Designing a minibinder against an Ignisphaera PadR regulator

Oily side chains favor burial, while charged ones need water or a partner. This site on a PadR family transcriptional regulator from Ignisphaera posed both demands at once, with aromatic and aliphatic patches lying among arginines, lysines and glutamates.

Target sequence: MTRSTKHLDETRSIIDIEFLLVNVRGFFRDLVLYTIAKLGKAYGYAIRRFISQNMRIYVPSSGILYPTLHELEKEGLLKSSTEGKRRVYMLTEKGCEYLSIRIESIEKMIRKISRTIELMEYVGFKELFETLKKLWELEVEPPKPVLDAIKVKIMEINAILSELLRSPPTSTNISNPATSTP

Starting binder, with 94 residues and three helices: DLEFAAFLFLAMFIVLSRDELEEVMEELDELEEEFDEDEDEDEDEFEEKASEIFSEHRESLLSKWEFLASFFGAIYGPEVYEALIELADYFFGQ

Structure prediction before any mutation:
Amino acid sequence: MTRSTKHLDETRSIIDIEFLLVNVRGFFRDLVLYTIAKLGKAYGYAIRRFISQNMRIYVPSSGILYPTLHELEKEGLLKSSTEGKRRVYMLTEKGCEYLSIRIESIEKMIRKISRTIELMEYVGFKELFETLKKLWELEVEPPKPVLDAIKVKIMEINAILSELLRSPPTSTNISNPATSTP
Amino acid sequence: DLEFAAFLFLAMFIVLSRDELEEVMEELDELEEEFDEDEDEDEDEFEEKASEIFSEHRESLLSKWEFLASFFGAIYGPEVYEALIELADYFFGQ
């Protein structure tokens, strides 16, 4: 039983990872379409600026942006023309139809990512991650008293956050399965 | 939950990289001003310069990505680490 069960678990893990990679790439394609729709027509710098401002910082490189634009144009979702010195992209009729089906899902994901980043920055995760990265690079091994102090702080943080699960704000749908109405 | 892990990873990467991504955008803003002022520059020349900006930051951004991928590999297993490294080639390839 062990080999058969292990192989099934490994296969599901591999499939789940491939599904992840496809979904991340697909979201970026949808983000580009969404951006161009919001701008009406757009060139590369304008797309980058919009995403940076509205996705809380991500700036796509030329190596990801232009192959994505080319794919979308080849699929008939975008068209381009020259305006002055710039190649300008806009949605085709097919692109607008494609986007209209997906726009709620795209906007929901944008809001979740942006809000998560905002909250992480507010509570200080940036400084924490920078410190952790430096310790990791230097291969620092914290003494046990330091680890014990960190453990206490993490337990305190978890206690704060766990209280939200017992008494969630009125706008959240997260509830105990035994209570469909508070 | 795999969707949650991907979402969290991307958020954490952006948080860790925020200052550097802002530098990249500022450098692109300066490049755009030069492009507008230079009547002879075409968009291919602009994008070559933009690609150089990303190339200058690639190693630093990839280092942050790899650190976080290692962290996620410790939590979710080595297959997640490998998938995130493959995803890095998509985002930072060139």

All structures and outcomes here were computed, and none was measured in a lab. Each variant was made from the running best and compared with it, and its swaps were carried forward only after a predicted gain. Swaps always refer to the binder.

1. Leu16Trp in helix 1 and Phe54Gly in helix 2 gave a predicted loss. Tryptophan kept leucine's packing against target Phe129 and Glu130, reached Lys133 and hydrogen-bonded to Glu130. Glycine, however, gave up the phenylalanine's contacts with target Val59, Pro60 and Ser61. Uncovering that loop was the likelier cause, though the swaps were not separated.

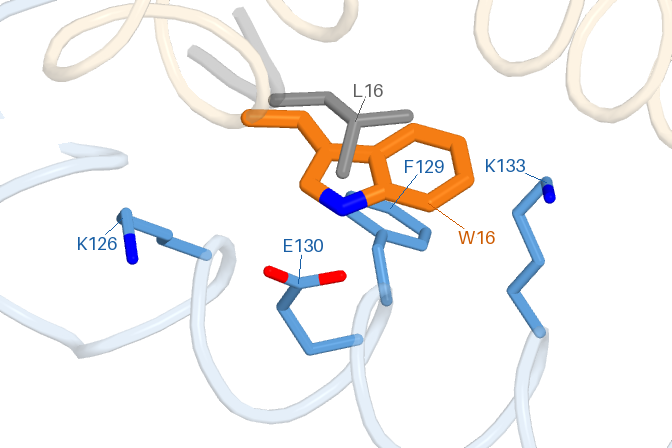
Leu16Trp, with the old side chain in gray, the new one in orange, and target Lys126, Phe129, Glu130 and Lys133 in blue. These views use one predicted model apiece and draw its polar contacts as dashes; the text goes by what most predictions agree on, which may be fewer bonds.

2. Ile14Val and Leu16Ala, both in helix 1, left the prediction about level. Valine still met target Ile57 and Ile117 but lost Tyr58, while alanine kept target Phe129 and lost Glu130. The contacts trimmed away appeared dispensable.

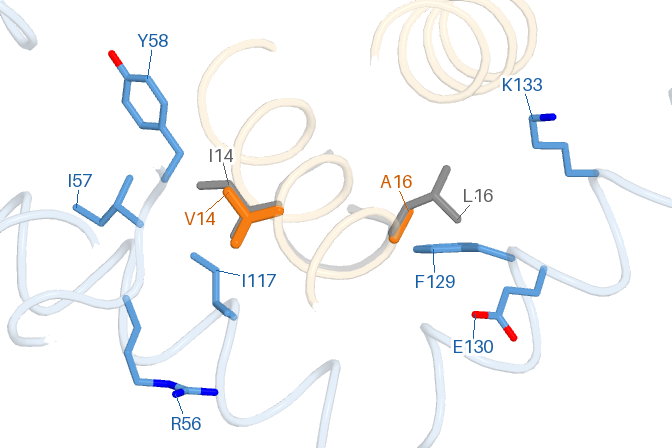
Ile14Val and Leu16Ala with target Ile57, Tyr58, Ile117, Phe129 and Glu130.

3. Leu21Phe, alone in helix 1, brought a predicted gain and became the running best. Leucine had rested against target Tyr58, whereas phenylalanine spanned Ile57, Tyr58 and Val59. The broad ring probably covered this hydrophobic loop more fully, outweighing a lost contact between binder Ala11 and target Thr116.

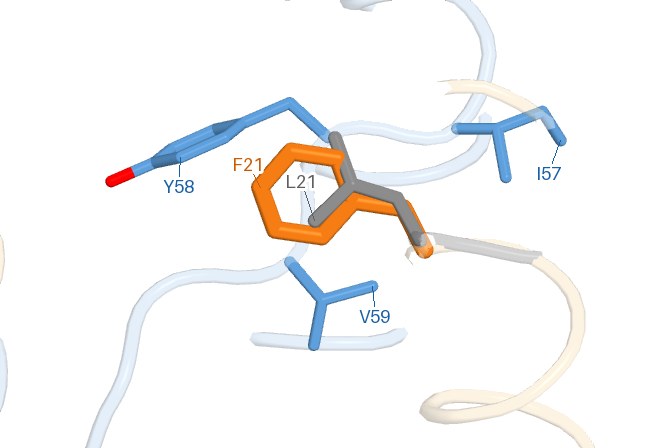
Leu21Phe beside target Ile57, Tyr58 and Val59.

4. Pairing Glu43Gln with Phe67Asp in helix 2 made little predicted difference. Glutamate had packed against target Arg86 and Arg87 and hydrogen-bonded to the latter's backbone, but glutamine only grazed them. Aspartate gave up the ring's contacts with target Leu132 and Trp136, touched Phe129 and formed a salt bridge with Lys133, which may have compensated.

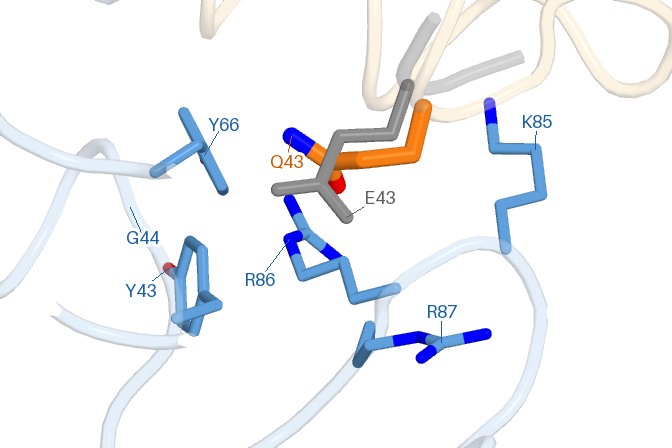
Glu43Gln near target Tyr66, Lys85, Arg86 and Arg87.

5. Leu2Asn in helix 1 and Glu43Arg in helix 2 produced a predicted loss. Asparagine stayed against target Asp16 and added a hydrogen bond to it. The new arginine left target Arg86 and Arg87 for Tyr66. Glutamine had loosened the same contacts without evident cost, so positive charge near this basic strand was a plausible culprit, although Leu2Asn could have contributed.

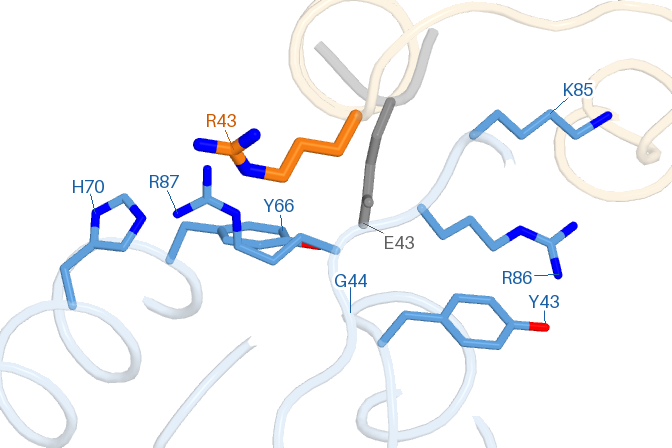
Glu43Arg with target Tyr66, Lys85, Arg86 and Arg87.

6. With Asp29Gln in helix 1 and Ser63Asn in helix 2, the prediction held steady. Aspartate's hydrogen bond to target Tyr45 and salt bridge with Arg49 disappeared, as did serine's hydrogen bond to target Lys133. Both replacements made only glancing contact. Water competes for polar groups, which may explain why these bonds seemed to be worth little.

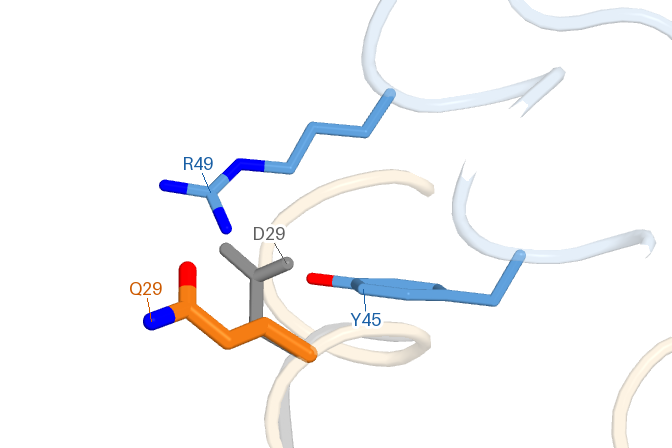
Asp29Gln beside target Tyr45 and Arg49.

7. Phe7Leu in helix 1 and Asp44Glu in helix 2 came out roughly neutral. Leucine retained target Lys112, Ile113 and Thr116 but lost Met109, which binder Glu3 picked up. Neither acid at binder position 44 had a lasting partner on the target. A smaller hydrophobic side chain seemed adequate at position 7.

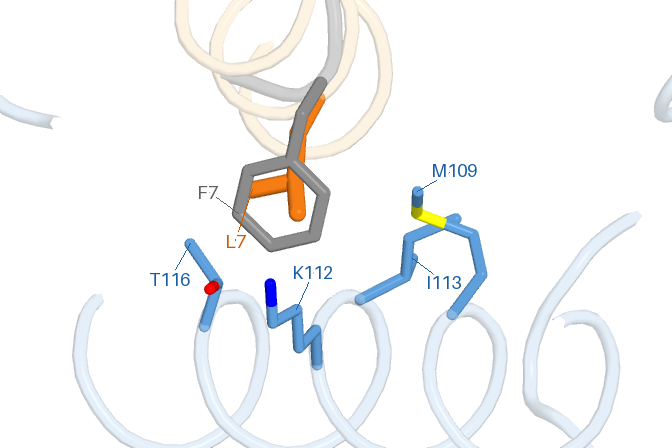
Phe7Leu with target Met109, Lys112, Ile113 and Thr116.

8. Combining Met25Glu in helix 1 with Phe67Leu in helix 2 led to a predicted loss. Methionine had lain against target Tyr45, Arg49 and Val59. Glutamate formed a salt bridge with Arg49, hydrogen-bonded to target Ser52 and touched Tyr58, but left Tyr45 and Val59. Leucine kept target Lys133 and Trp136 while losing Leu132. Since binder position 67 had tolerated aspartate, the missing methionine packing was the stronger suspect.

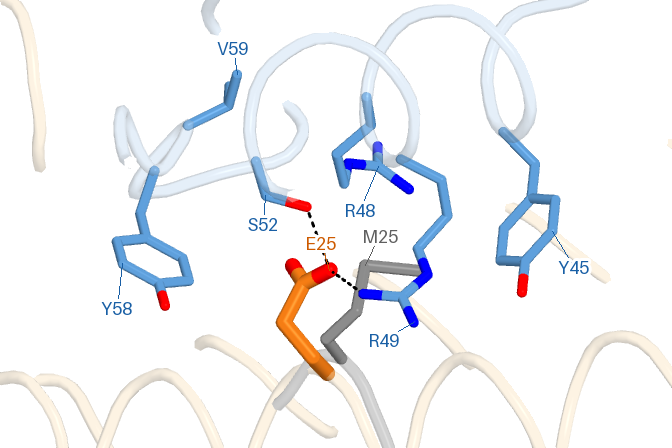
Met25Glu among target Tyr45, Arg49, Ser52, Tyr58 and Val59.

9. Ala6Val and Glu32Asp, both in helix 1, yielded a predicted gain and joined the running best. Valine touched target Leu20 as alanine had, and aspartate preserved the packing on target Tyr45 and the salt bridge with Arg86. Other contacts shifted, with binder Met12 trading target Met120 for Phe125 and binder Leu68 reaching target Phe129. The contacts did not clearly explain the gain or single out either swap.

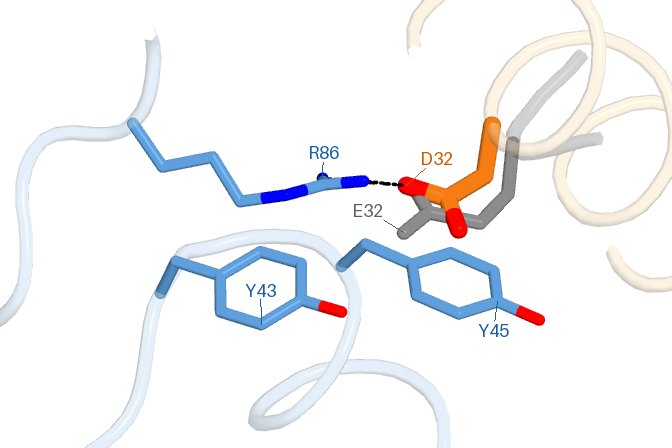
Glu32Asp near target Tyr43, Tyr45 and Arg86.

10. Glu43Gln, now on its own in helix 2, left the prediction essentially unchanged. Glutamine exchanged the contacts with target Arg86 and Arg87 for a hydrogen bond to Tyr66, and binder Asp32 gained a salt bridge with target Arg49. A negative charge was apparently optional at position 43.

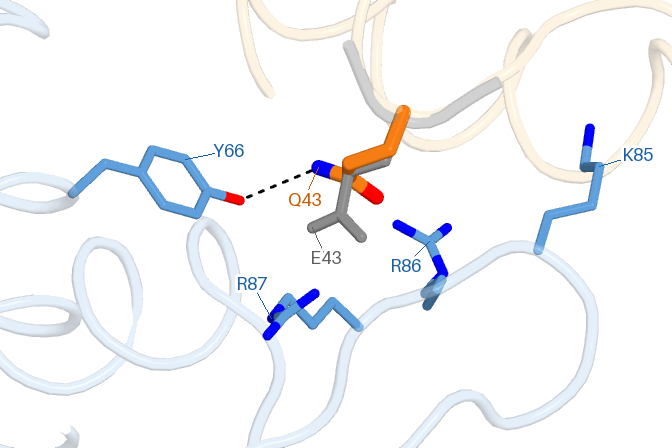
Glu43Gln alongside target Tyr66, Lys85, Arg86 and Arg87.

11. For Glu3Gly in helix 1 and Glu86Arg in helix 3, the result was a predicted gain, and both entered the running best. Binder position 3 only brushed the target before and after. The new arginine kept glutamate's packing against target Leu21 and added a salt bridge with Glu18, while binder Glu79 and Glu82 settled against target Ile17. Better charge pairing was a reasonable explanation, but glycine's share remained unknown.

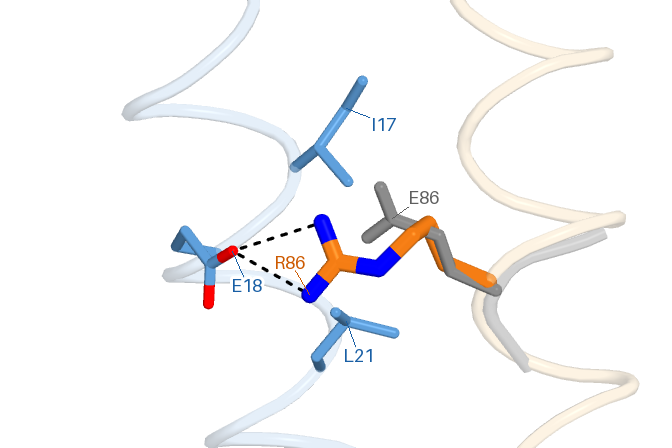
Glu86Arg with target Ile17, Glu18 and Leu21.

12. Val6Leu and Leu28Phe in helix 1 registered a predicted loss. Both reached further, with leucine adding target Val24 to Leu20 and phenylalanine adding target Arg48 and Val59 to Tyr45. Meanwhile, binder Arg18 lost its packing and hydrogen bond with target Arg56, and binder Asp29 its packing on target Tyr45. The extra bulk may have disturbed how the helix sat.

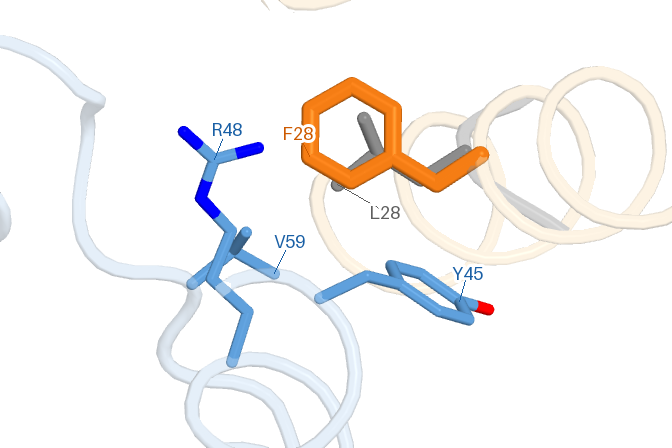
Leu28Phe beside target Tyr45, Arg48 and Val59.

13. Arg18Met in helix 1 together with Ala50Arg in helix 2 ended in a predicted loss. Arg18 had formed a salt bridge with target Glu121 and a hydrogen bond to the backbone of target Arg56, despite that residue's like charge. Methionine offered only packing, against target Ile57, Glu121 and Lys126. Where alanine had skimmed target Ser62, the new arginine put positive charge near target Arg48 and Arg86. Either the lost bonds or the new repulsion could have been responsible.

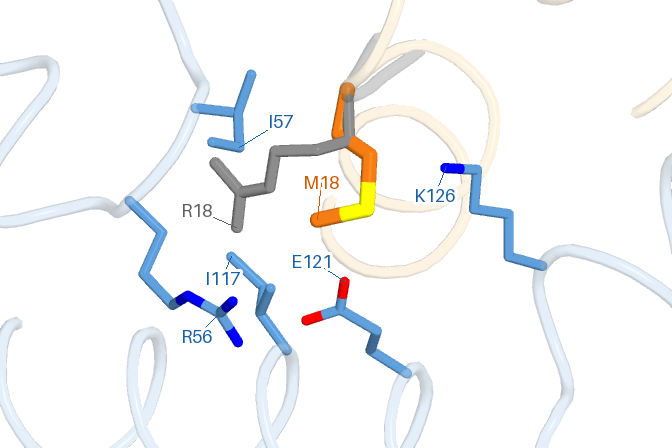
Arg18Met among target Arg56, Ile57, Glu121 and Lys126.

14. The single swap Leu16Phe in helix 1 had no clear predicted effect. Phenylalanine kept target Phe129 and Glu130 and added Lys133. Taken with the earlier alanine variant, this suggested that size mattered little here, which strengthened the case against Phe54Gly in the first variant.

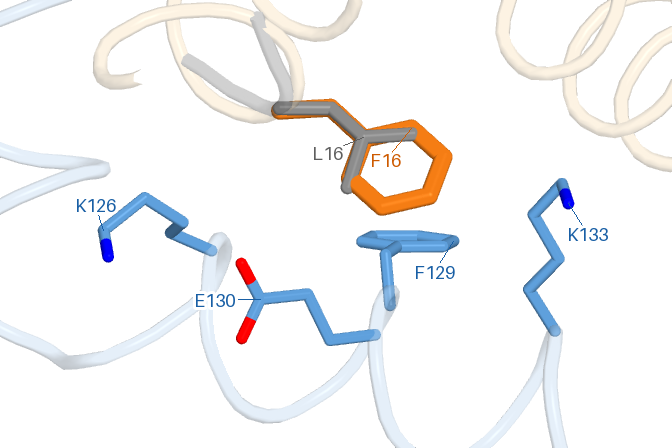
Leu16Phe with target Lys126, Phe129, Glu130 and Lys133.

15. Gly3Met in helix 1 and Phe91Trp in helix 3 returned a predicted loss. Methionine packed against target Leu20, which glycine had hardly reached. Tryptophan kept target Val24 and Ile64, lost Tyr58, and added Phe28, Val59, Pro60 and a backbone hydrogen bond with Ser61. Binder Val24 also lost contact with target Val59. Crowding at the loop was possible, but the contacts gave no firm explanation.

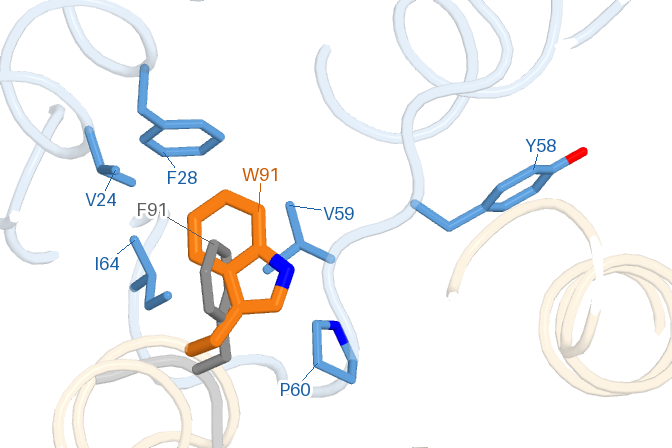
Phe91Trp among target Val24, Phe28, Tyr58, Val59, Pro60 and Ile64.

The overall best was variant 11, carrying Glu3Gly, Ala6Val, Leu21Phe, Glu32Asp and Glu86Arg. It showed a large predicted gain over the start, and its interface was modelled with confidence.

Final sequence: DLGFAVFLFLAMFIVLSRDEFEEVMEELDELDEEFDEDEDEDEDEFEEKASEIFSEHRESLLSKWEFLASFFGAIYGPEVYEALIRLADYFFGQ

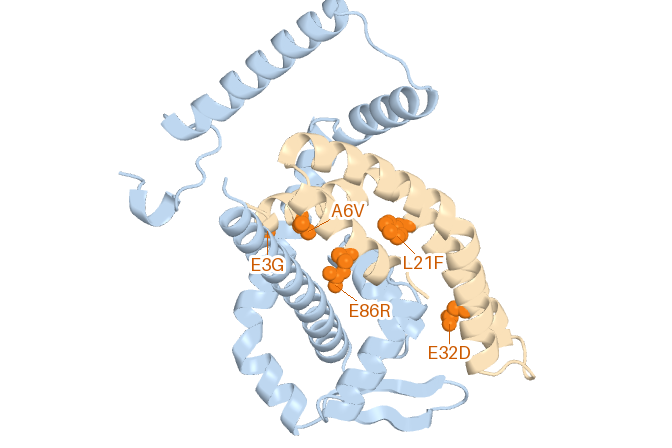
The final complex, with the target in pale blue, the binder in pale orange and side chains that differ from the start as orange spheres.

Most clearly, the predictions favored hydrophobic cover for the target loop from Ile57 to Ser61. Phenylalanine at binder position 21 was the only gain traced to a single swap. Binder Met25, Phe54 and Phe91 also lined that loop, and each was replaced in a paired variant that fared worse. Beyond it, binder Phe7, Ile14 and Val15 covered the target helix around Ile113 and Ile117, with somewhat smaller hydrophobic residues tolerated at positions 7 and 14.

The favored designs also matched local charge, with binder Arg18 facing target Glu121, binder Arg86 facing target Glu18, and binder Asp32 facing target Arg86. That evidence came from paired swaps, as did the support for binder Gly3 and Val6. Binder positions 16, 29, 44, 63 and 67 appeared more forgiving, and position 43 accepted glutamate or glutamine.

The predictions argued against placing arginine at binder positions 43 or 50, near the target's own arginines, and against trading hydrophobic cover at the loop for an acid or a glycine. They also gave reason to avoid bulk for its own sake: the variants that enlarged binder Val6 and Leu28, or Gly3 and Phe91, reached new target residues yet were predicted losses.